# Mutations in a minibinder against a VapC ribonuclease

The binder covered a mostly helical surface of a VapC toxin family PIN domain ribonuclease from Candidatus Pacearchaeota, where phenylalanines, leucines and isoleucines formed a hydrophobic patch bordered by polar and charged residues.

Target sequence: MSGEGYLIDTNIFLEILLNQQYANDCEKLLKKISKSKDSFYVSSFTLHSIEVIMTRNKQEIALVDFLLFFDKSKIIRIDTSTSDEQYACKIMNESKLDFDDSIQLSLCKKSNLTIVSYDKHFDKTSIKRIEPSGLL

Starting minibinder, 64 residues: DRRRELLERLDEARRAVYRAAARDPDSFLYVLKAAGIVRRADEMSEEELEAAIREVIELFRELQ

The predicted pose of the binder on its target:
Amino acid sequence: MSGEGYLIDTNIFLEILLNQQYANDCEKLLKKISKSKDSFYVSSFTLHSIEVIMTRNKQEIALVDFLLFFDKSKIIRIDTSTSDEQYACKIMNESKLDFDDSIQLSLCKKSNLTIVSYDKHFDKTSIKRIEPSGLL
Amino acid sequence: DRRRELLERLDEARRAVYRAAARDPDSFLYVLKAAGIVRRADEMSEEELEAAIREVIELFRELQ
Repeated sequence: MSGEGYLIDTNIFLEILLNQQYANDCEKLLKKISKSKDSFYVSSFTLHSIEVIMTRNKQEIALVDFLLFFDKSKIIRIDTSTSDEQYACKIMNESKLDFDDSIQLSLCKKSNLTIVSYDKHFDKTSIKRIEPSGLL
Repeated sequence: DRRRELLERLDEARRAVYRAAARDPDSFLYVLKAAGIVRRADEMSEEELEAAIREVIELFRELQ
């Protein structure tokens, strides 16, 4: 791999889905992925979070299309092992992160990734955090 | 009624975006954007529905 590795946190997609303050920056970042030399990852946890939100909003048909097209993208899906999840639990006790953040931290440490996230709680951890505007 | 017509038009515009997006490398993004607009349709006024339809049509134009 000739570029950097990034894990895209859930809030990046939610900025767009929920039309939040930074939706435009998130859109610009996601459009750059197809042409970037960098590698971008998304955890199954993040995808499941999007799935829960979309199904709660009765958007199952759109969700099927989202997943189909997501699978054609350059974004690499990664899963946690049970060991990764056990480690996340230990992180919760030490760092006061919630479980969601601890899962993302566990994956970033395992694969040496920088997290793309608006959640400043990661700044208290050993991994690097960047916001979408830093990658434009 | 008027509201039902607007909801049908929004759904038609959404489907047009999904069909046009099929060959775009950022296709998931356009689906996500359209889903974000549509998710509140049941709570929208007629004025908001008209604006939502225009916004989704702009997404379609980006794919042309």

All structures were modeled, and every effect on binding is a prediction rather than a measurement. Each trial was compared with the working design, the best found up to that point. Residues belong to the binder unless labeled as the target's.

## Trial 1: K33L

K33, in helix 2, touched target I16 and formed a salt bridge with target E27, but lay near the like charge of target K31. The predicted verdict on K33L was improved binding, and it was carried forward. Leucine still contacted target I16 and E27, so relief of charge repulsion may have outweighed the lost salt bridge.

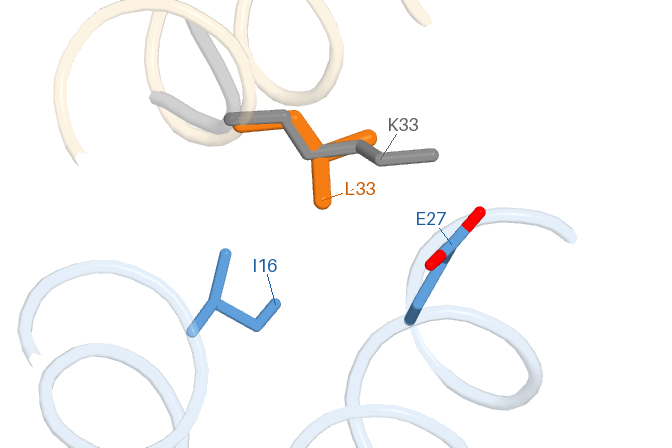
K33L beside target I16 and E27, with the old side chain gray, the new one orange and target residues blue. Each close-up shows one of several predicted models, with close polar atoms joined by dashes; some don't hold up in repeat predictions, and the text doesn't count them.

## Trial 2: V31L

V31, in helix 2, sat against target A62, D65, F66 and F69. Relative to the working design, predicted binding deteriorated with V31L. Leucine lost the contact with target A62, suggesting that the longer side chain fitted this space less well.

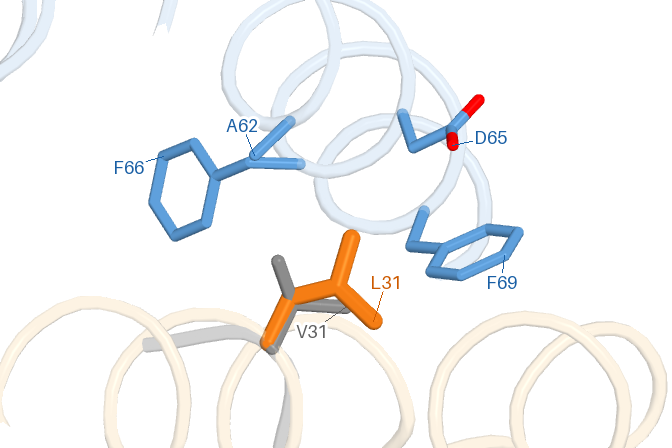
V31L with target A62, D65, F66 and F69.

## Trial 3: F28P

F28, early in helix 2, nestled among target F66, F69, F70, S73 and I75. F28P hurt predicted binding severely, and the binder could not be placed reliably. Proline removed the aromatic ring and, lacking a backbone NH, may also have disturbed the helix.

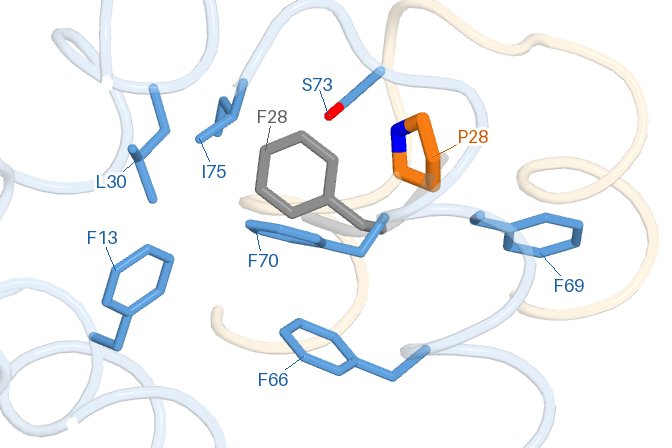
F28P laid onto the earlier design's pose, near target F66, F69, F70 and I75.

## Trial 4: F28H+V31F

F28 and V31 both rested on target F66 and F69. The F28H+V31F form was predicted to grip the target far less tightly, and its position was uncertain. Histidine may have been too polar for the patch, or phenylalanine too bulky for position 31.

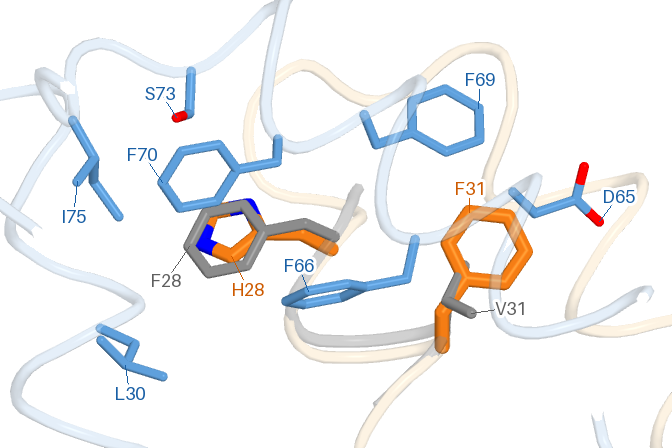
F28H+V31F with target D65, F66, F69 and F70.

## Trial 5: P25S+R40I

Loop residue P25 grazed target S34, while R40 in helix 2 lay against target N19. With P25S+R40I, modeled binding dropped. Both new residues made only marginal contact, although R39 gained hydrogen bonds to target N19 and the target L17 backbone. Losing proline's rigidity or arginine's reach could have been responsible.

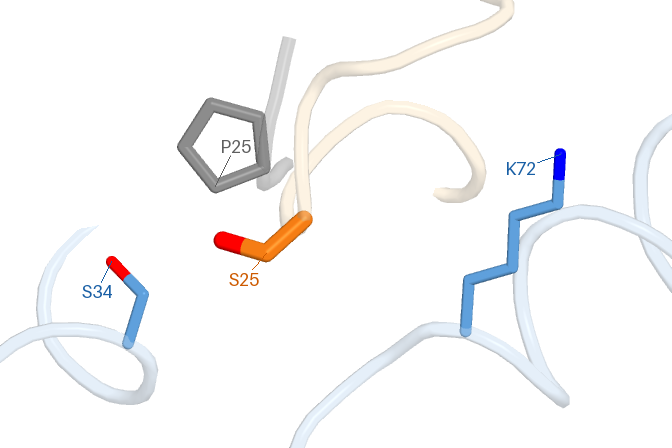
P25S with target S34 and K72.

## Trial 6: D26G

D26, in the loop before helix 2, hydrogen-bonded to target S34. D26G rendered the binder less sticky in the prediction. Glycine held no stable contact, and the missing bond or a looser loop probably cost more than a new contact between A21 and target F69 returned.

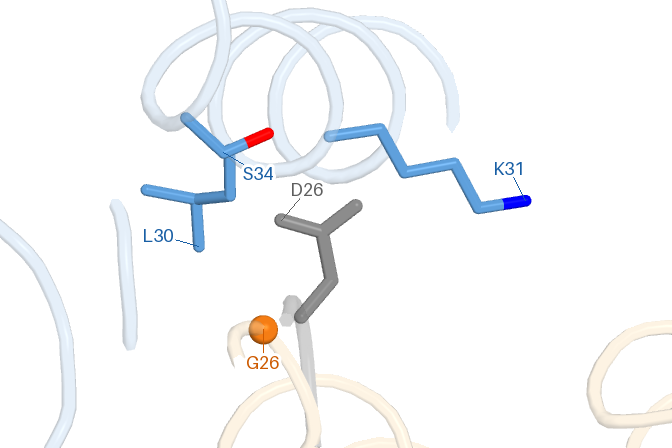
D26G with target L30, K31 and S34.

## Trial 7: V31K

V31 occupied the space beside target A62, D65, F66 and F69. The computed verdict on V31K was greatly reduced binding, with no dependable bound arrangement. Burying a long, charged side chain against phenylalanines was probably costly, even with target D65 nearby.

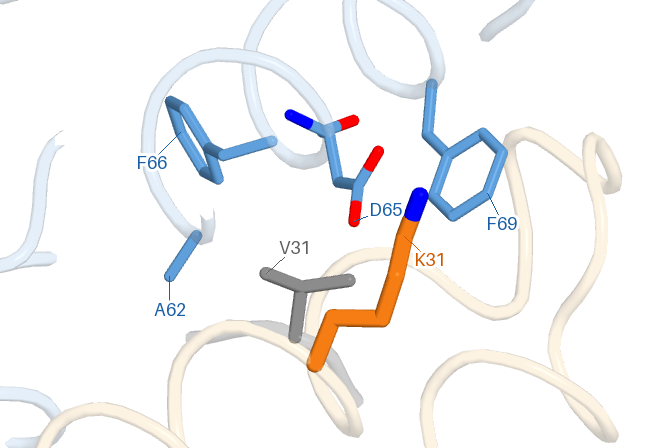
V31K laid onto the earlier design's pose, near target A62, D65, F66 and F69.

## Trial 8: D26K+L29Q

D26 bonded to target S34, and L29 in helix 2 touched target L30 and K31. Predicted binding deteriorated sharply with D26K+L29Q, and no convincing complex emerged. The new lysine may have repelled target K31, while glutamine made a nonpolar contact polar; their effects were not separated.

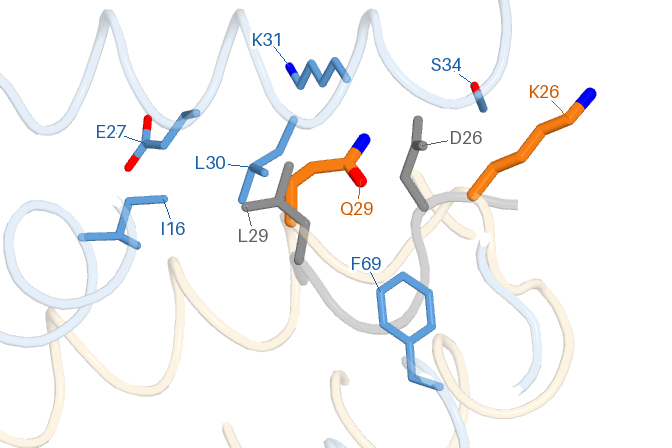
D26K+L29Q with target E27, L30, K31 and S34.

## Trial 9: G36R

G36, in helix 2, only brushed target I16 and L17. G36R hurt predicted binding. Arginine lay against target L17 and hydrogen-bonded to target N19 and the target I16 backbone, but L32, L33 and R39 lost contact with target F13, I16 and L17, respectively. Its bulk apparently displaced neighboring packing.

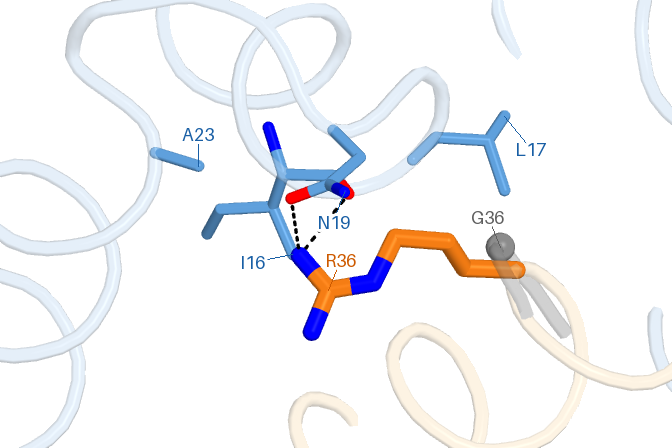
G36R with target I16, L17, N19 and A23.

## Trial 10: L33K+A34L

The working design still carried only K33L. L33 touched target I16 and E27, whereas its helix 2 neighbor A34 had no consistent target contact. The L33K+A34L form was predicted to grip more tightly and became the working design.

K33 regained its salt bridge with target E27, F28 reached target L30, and Y18 left target A62. The design now differed from the start only by A34L, which therefore accounted for the gain over the start. L34 made no lasting target contact, so it may have acted indirectly, through the binder's own packing.

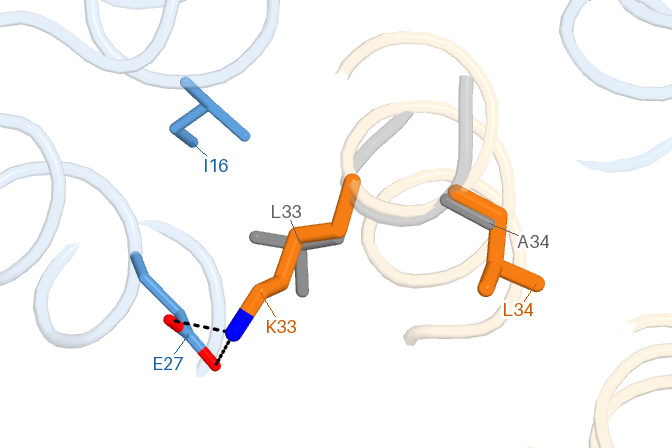
L33K+A34L with target I16 and E27.

## Trial 11: A22E+D26N

A22, in helix 1, contacted target F69, and D26 now leaned on target K31. With A22E+D26N, modeled binding rose, and both mutations were kept. E22 only skimmed target F69 and K72, while N26 stayed against target K31. The contacts did not explain the gain, although weak attraction between E22 and target K72 was possible.

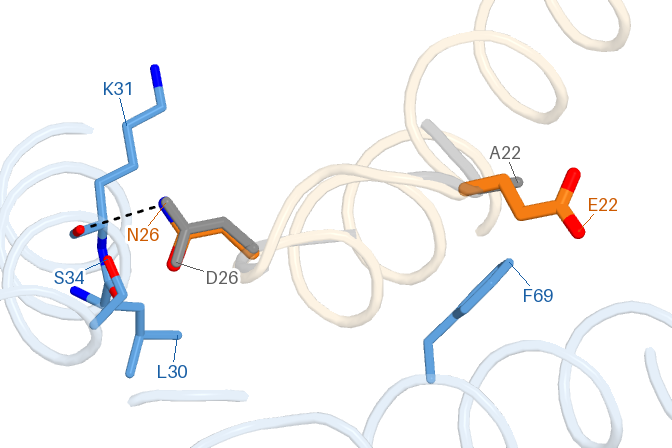
A22E+D26N with target L30, K31, S34 and F69.

## Trial 12: L29A

L29 by now touched target I16, E27, L30 and K31. L29A made the binder stickier in the prediction and was retained. Alanine touched only target L30, but N26 gained hydrogen bonds to the side chain and backbone of target S34. The smaller residue probably let the adjacent loop settle against the target.

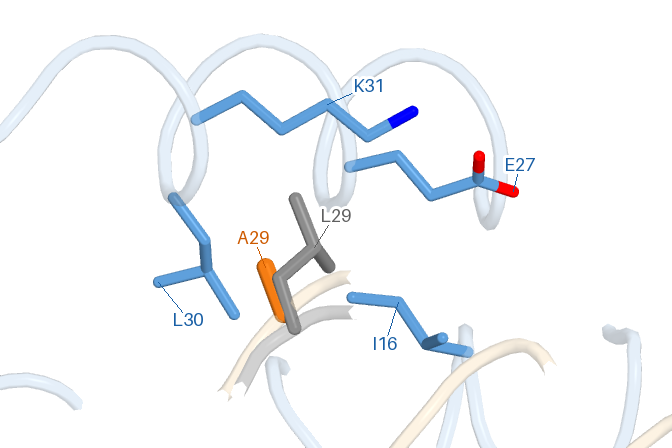
L29A with target I16, E27, L30 and K31.

## Trial 13: F28Y+A29W

F28 lay among target L30, F66, F69, F70, S73 and I75, and A29 touched target L30. The predicted verdict on F28Y+A29W was much weaker binding. Tyrosine kept those contacts and hydrogen-bonded to the target L30 backbone, while tryptophan added target E27 and K31. However, N26 lost its bonds to target S34, and Y30 left target K31. Bulk at 29 may have displaced the loop, though a cost from burying the tyrosine hydroxyl could not be excluded.

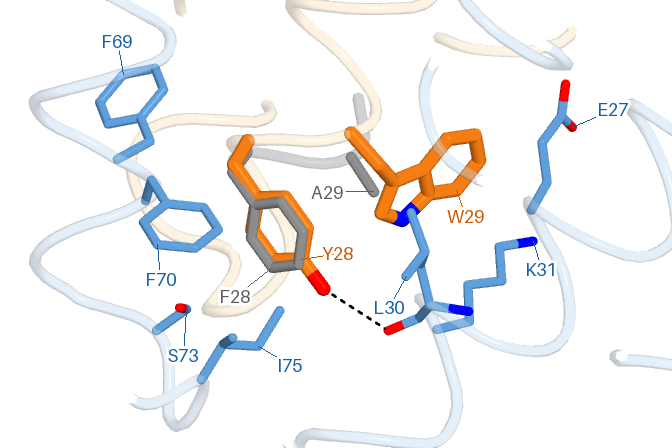
F28Y+A29W with target E27, L30, K31, F69 and F70.

## Trial 14: R39Y+E62W

R39, in helix 2, touched target L17 and N57 and hydrogen-bonded to target Q59; E62, in helix 3, formed a salt bridge with target K31. Relative to the working design, predicted binding deteriorated greatly. Tyrosine reached target L18, I53 and M54 but gave up target Q59, tryptophan found no steady partner, and N26 lost its bonds to the target backbone. The lost polar interactions likely outweighed the additions, which included a salt bridge from R14 to target D65.

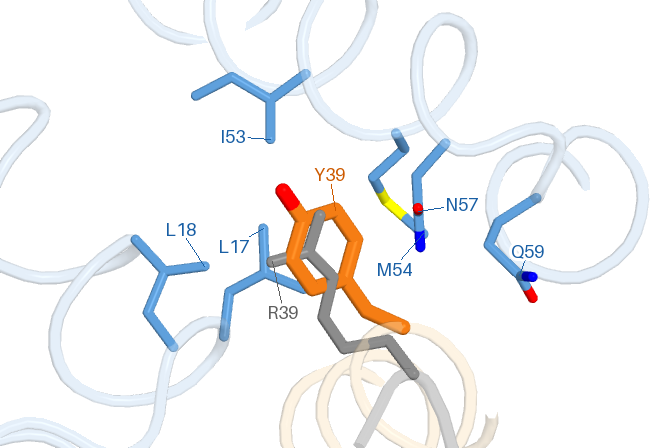
R39Y with target L17, L18, I53, M54, N57 and Q59.

## Trial 15: A21E+E22N

In helix 1, A21 lightly touched target F69, and E22 grazed target F69 and K72. A21E+E22N hurt predicted binding badly. E21 settled against target F69, N22 remained peripheral, and R39 lost its packing against target Q59. These small shifts did not explain so large a loss, though a carboxylate against an aromatic ring may have been unfavorable.

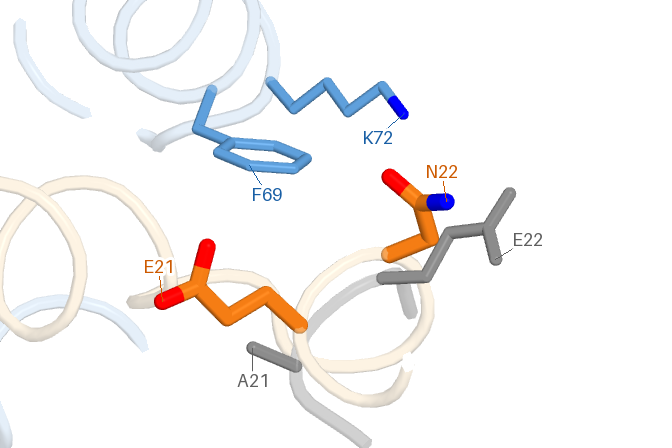
A21E+E22N with target F69 and K72.

## Trial 16: K33W+G36F

K33 touched target I16 and paired with target E27, while G36 lay just within reach of target L17. The K33W+G36F form was predicted to hold the target far less tightly and had no well-defined placement. Two large rings probably crowded helix 2 off the surface, and the salt bridge could no longer form.

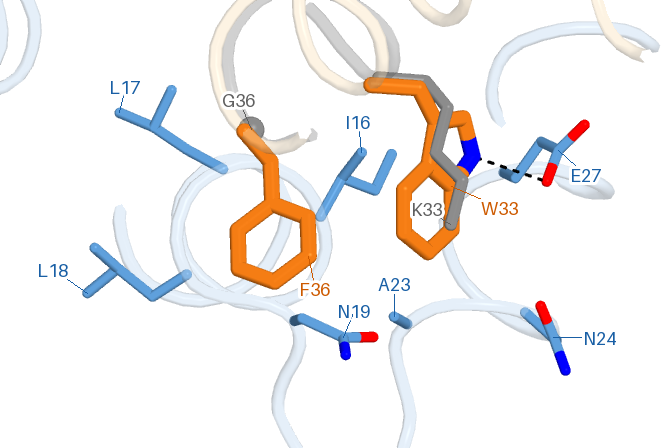
K33W+G36F with target I16, L17, N19 and E27.

## Trial 17: N26S+L59N

N26 hydrogen-bonded to the backbones of target K31 and S34 and to the latter's side chain; L59, in helix 3, brushed target K31. With N26S+L59N, modeled binding dropped steeply. Serine touched target K31 without those bonds, and N59 remained marginal. K33 also lost target I16, and R39 lost target L17 and its bond to target Q59. Serine may have been too short to anchor the loop, or N59 may have destabilized the fold.

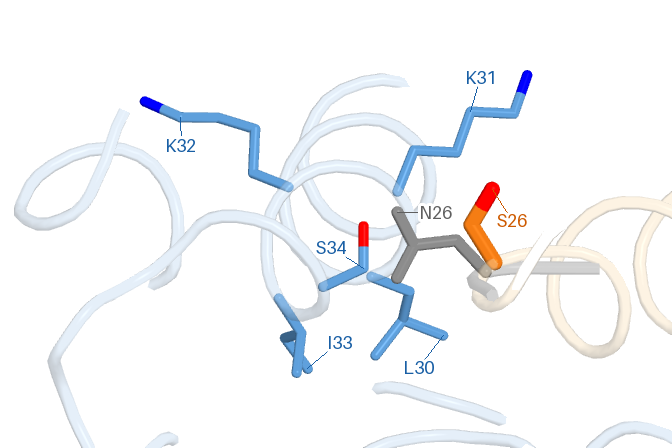
N26S with target L30, K31 and S34.

## The final design and what the target favors

The best design came from trial 12 and carried A22E+D26N+L29A+A34L. It was predicted to bind far better than the start, with a confidently modeled interface.

Final sequence: DRRRELLERLDEARRAVYRAAERDPNSFAYVLKLAGIVRRADEMSEEELEAAIREVIELFRELQ

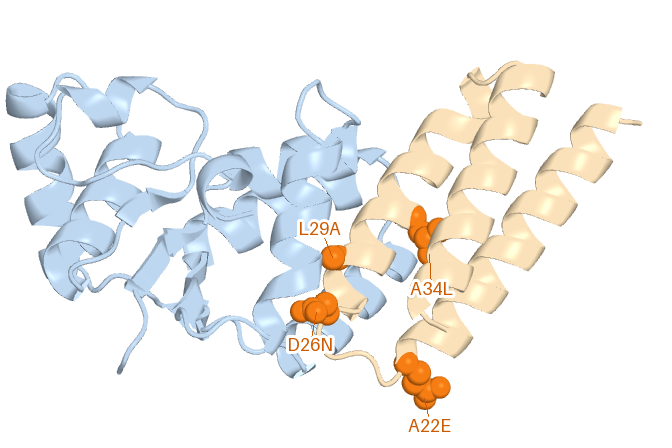
The final complex, with the target pale blue, the binder pale orange and side chains that differ from the start as orange spheres.

The predictions favored a hydrophobic center on helix 2: phenylalanine at 28 against target F66, F69 and F70, with compact valine at 31. L32, never varied, covered target F13, I16 and L17. Small residues were preferred at 29 and 36, and leucine at 34, away from direct contact.

Around this center, the favored design used polar side chains. N26 bonded to target K31 and S34, K33 paired with target E27, R39 bonded to target Q59, and E62 paired with target K31. Evidence for these came largely from paired mutations, and position 33 also accepted leucine. The predictions argued against proline at 28, extra length or charge at 31, glycine at 26 and bulk at 29 or 36, even where a larger side chain made new contacts of its own.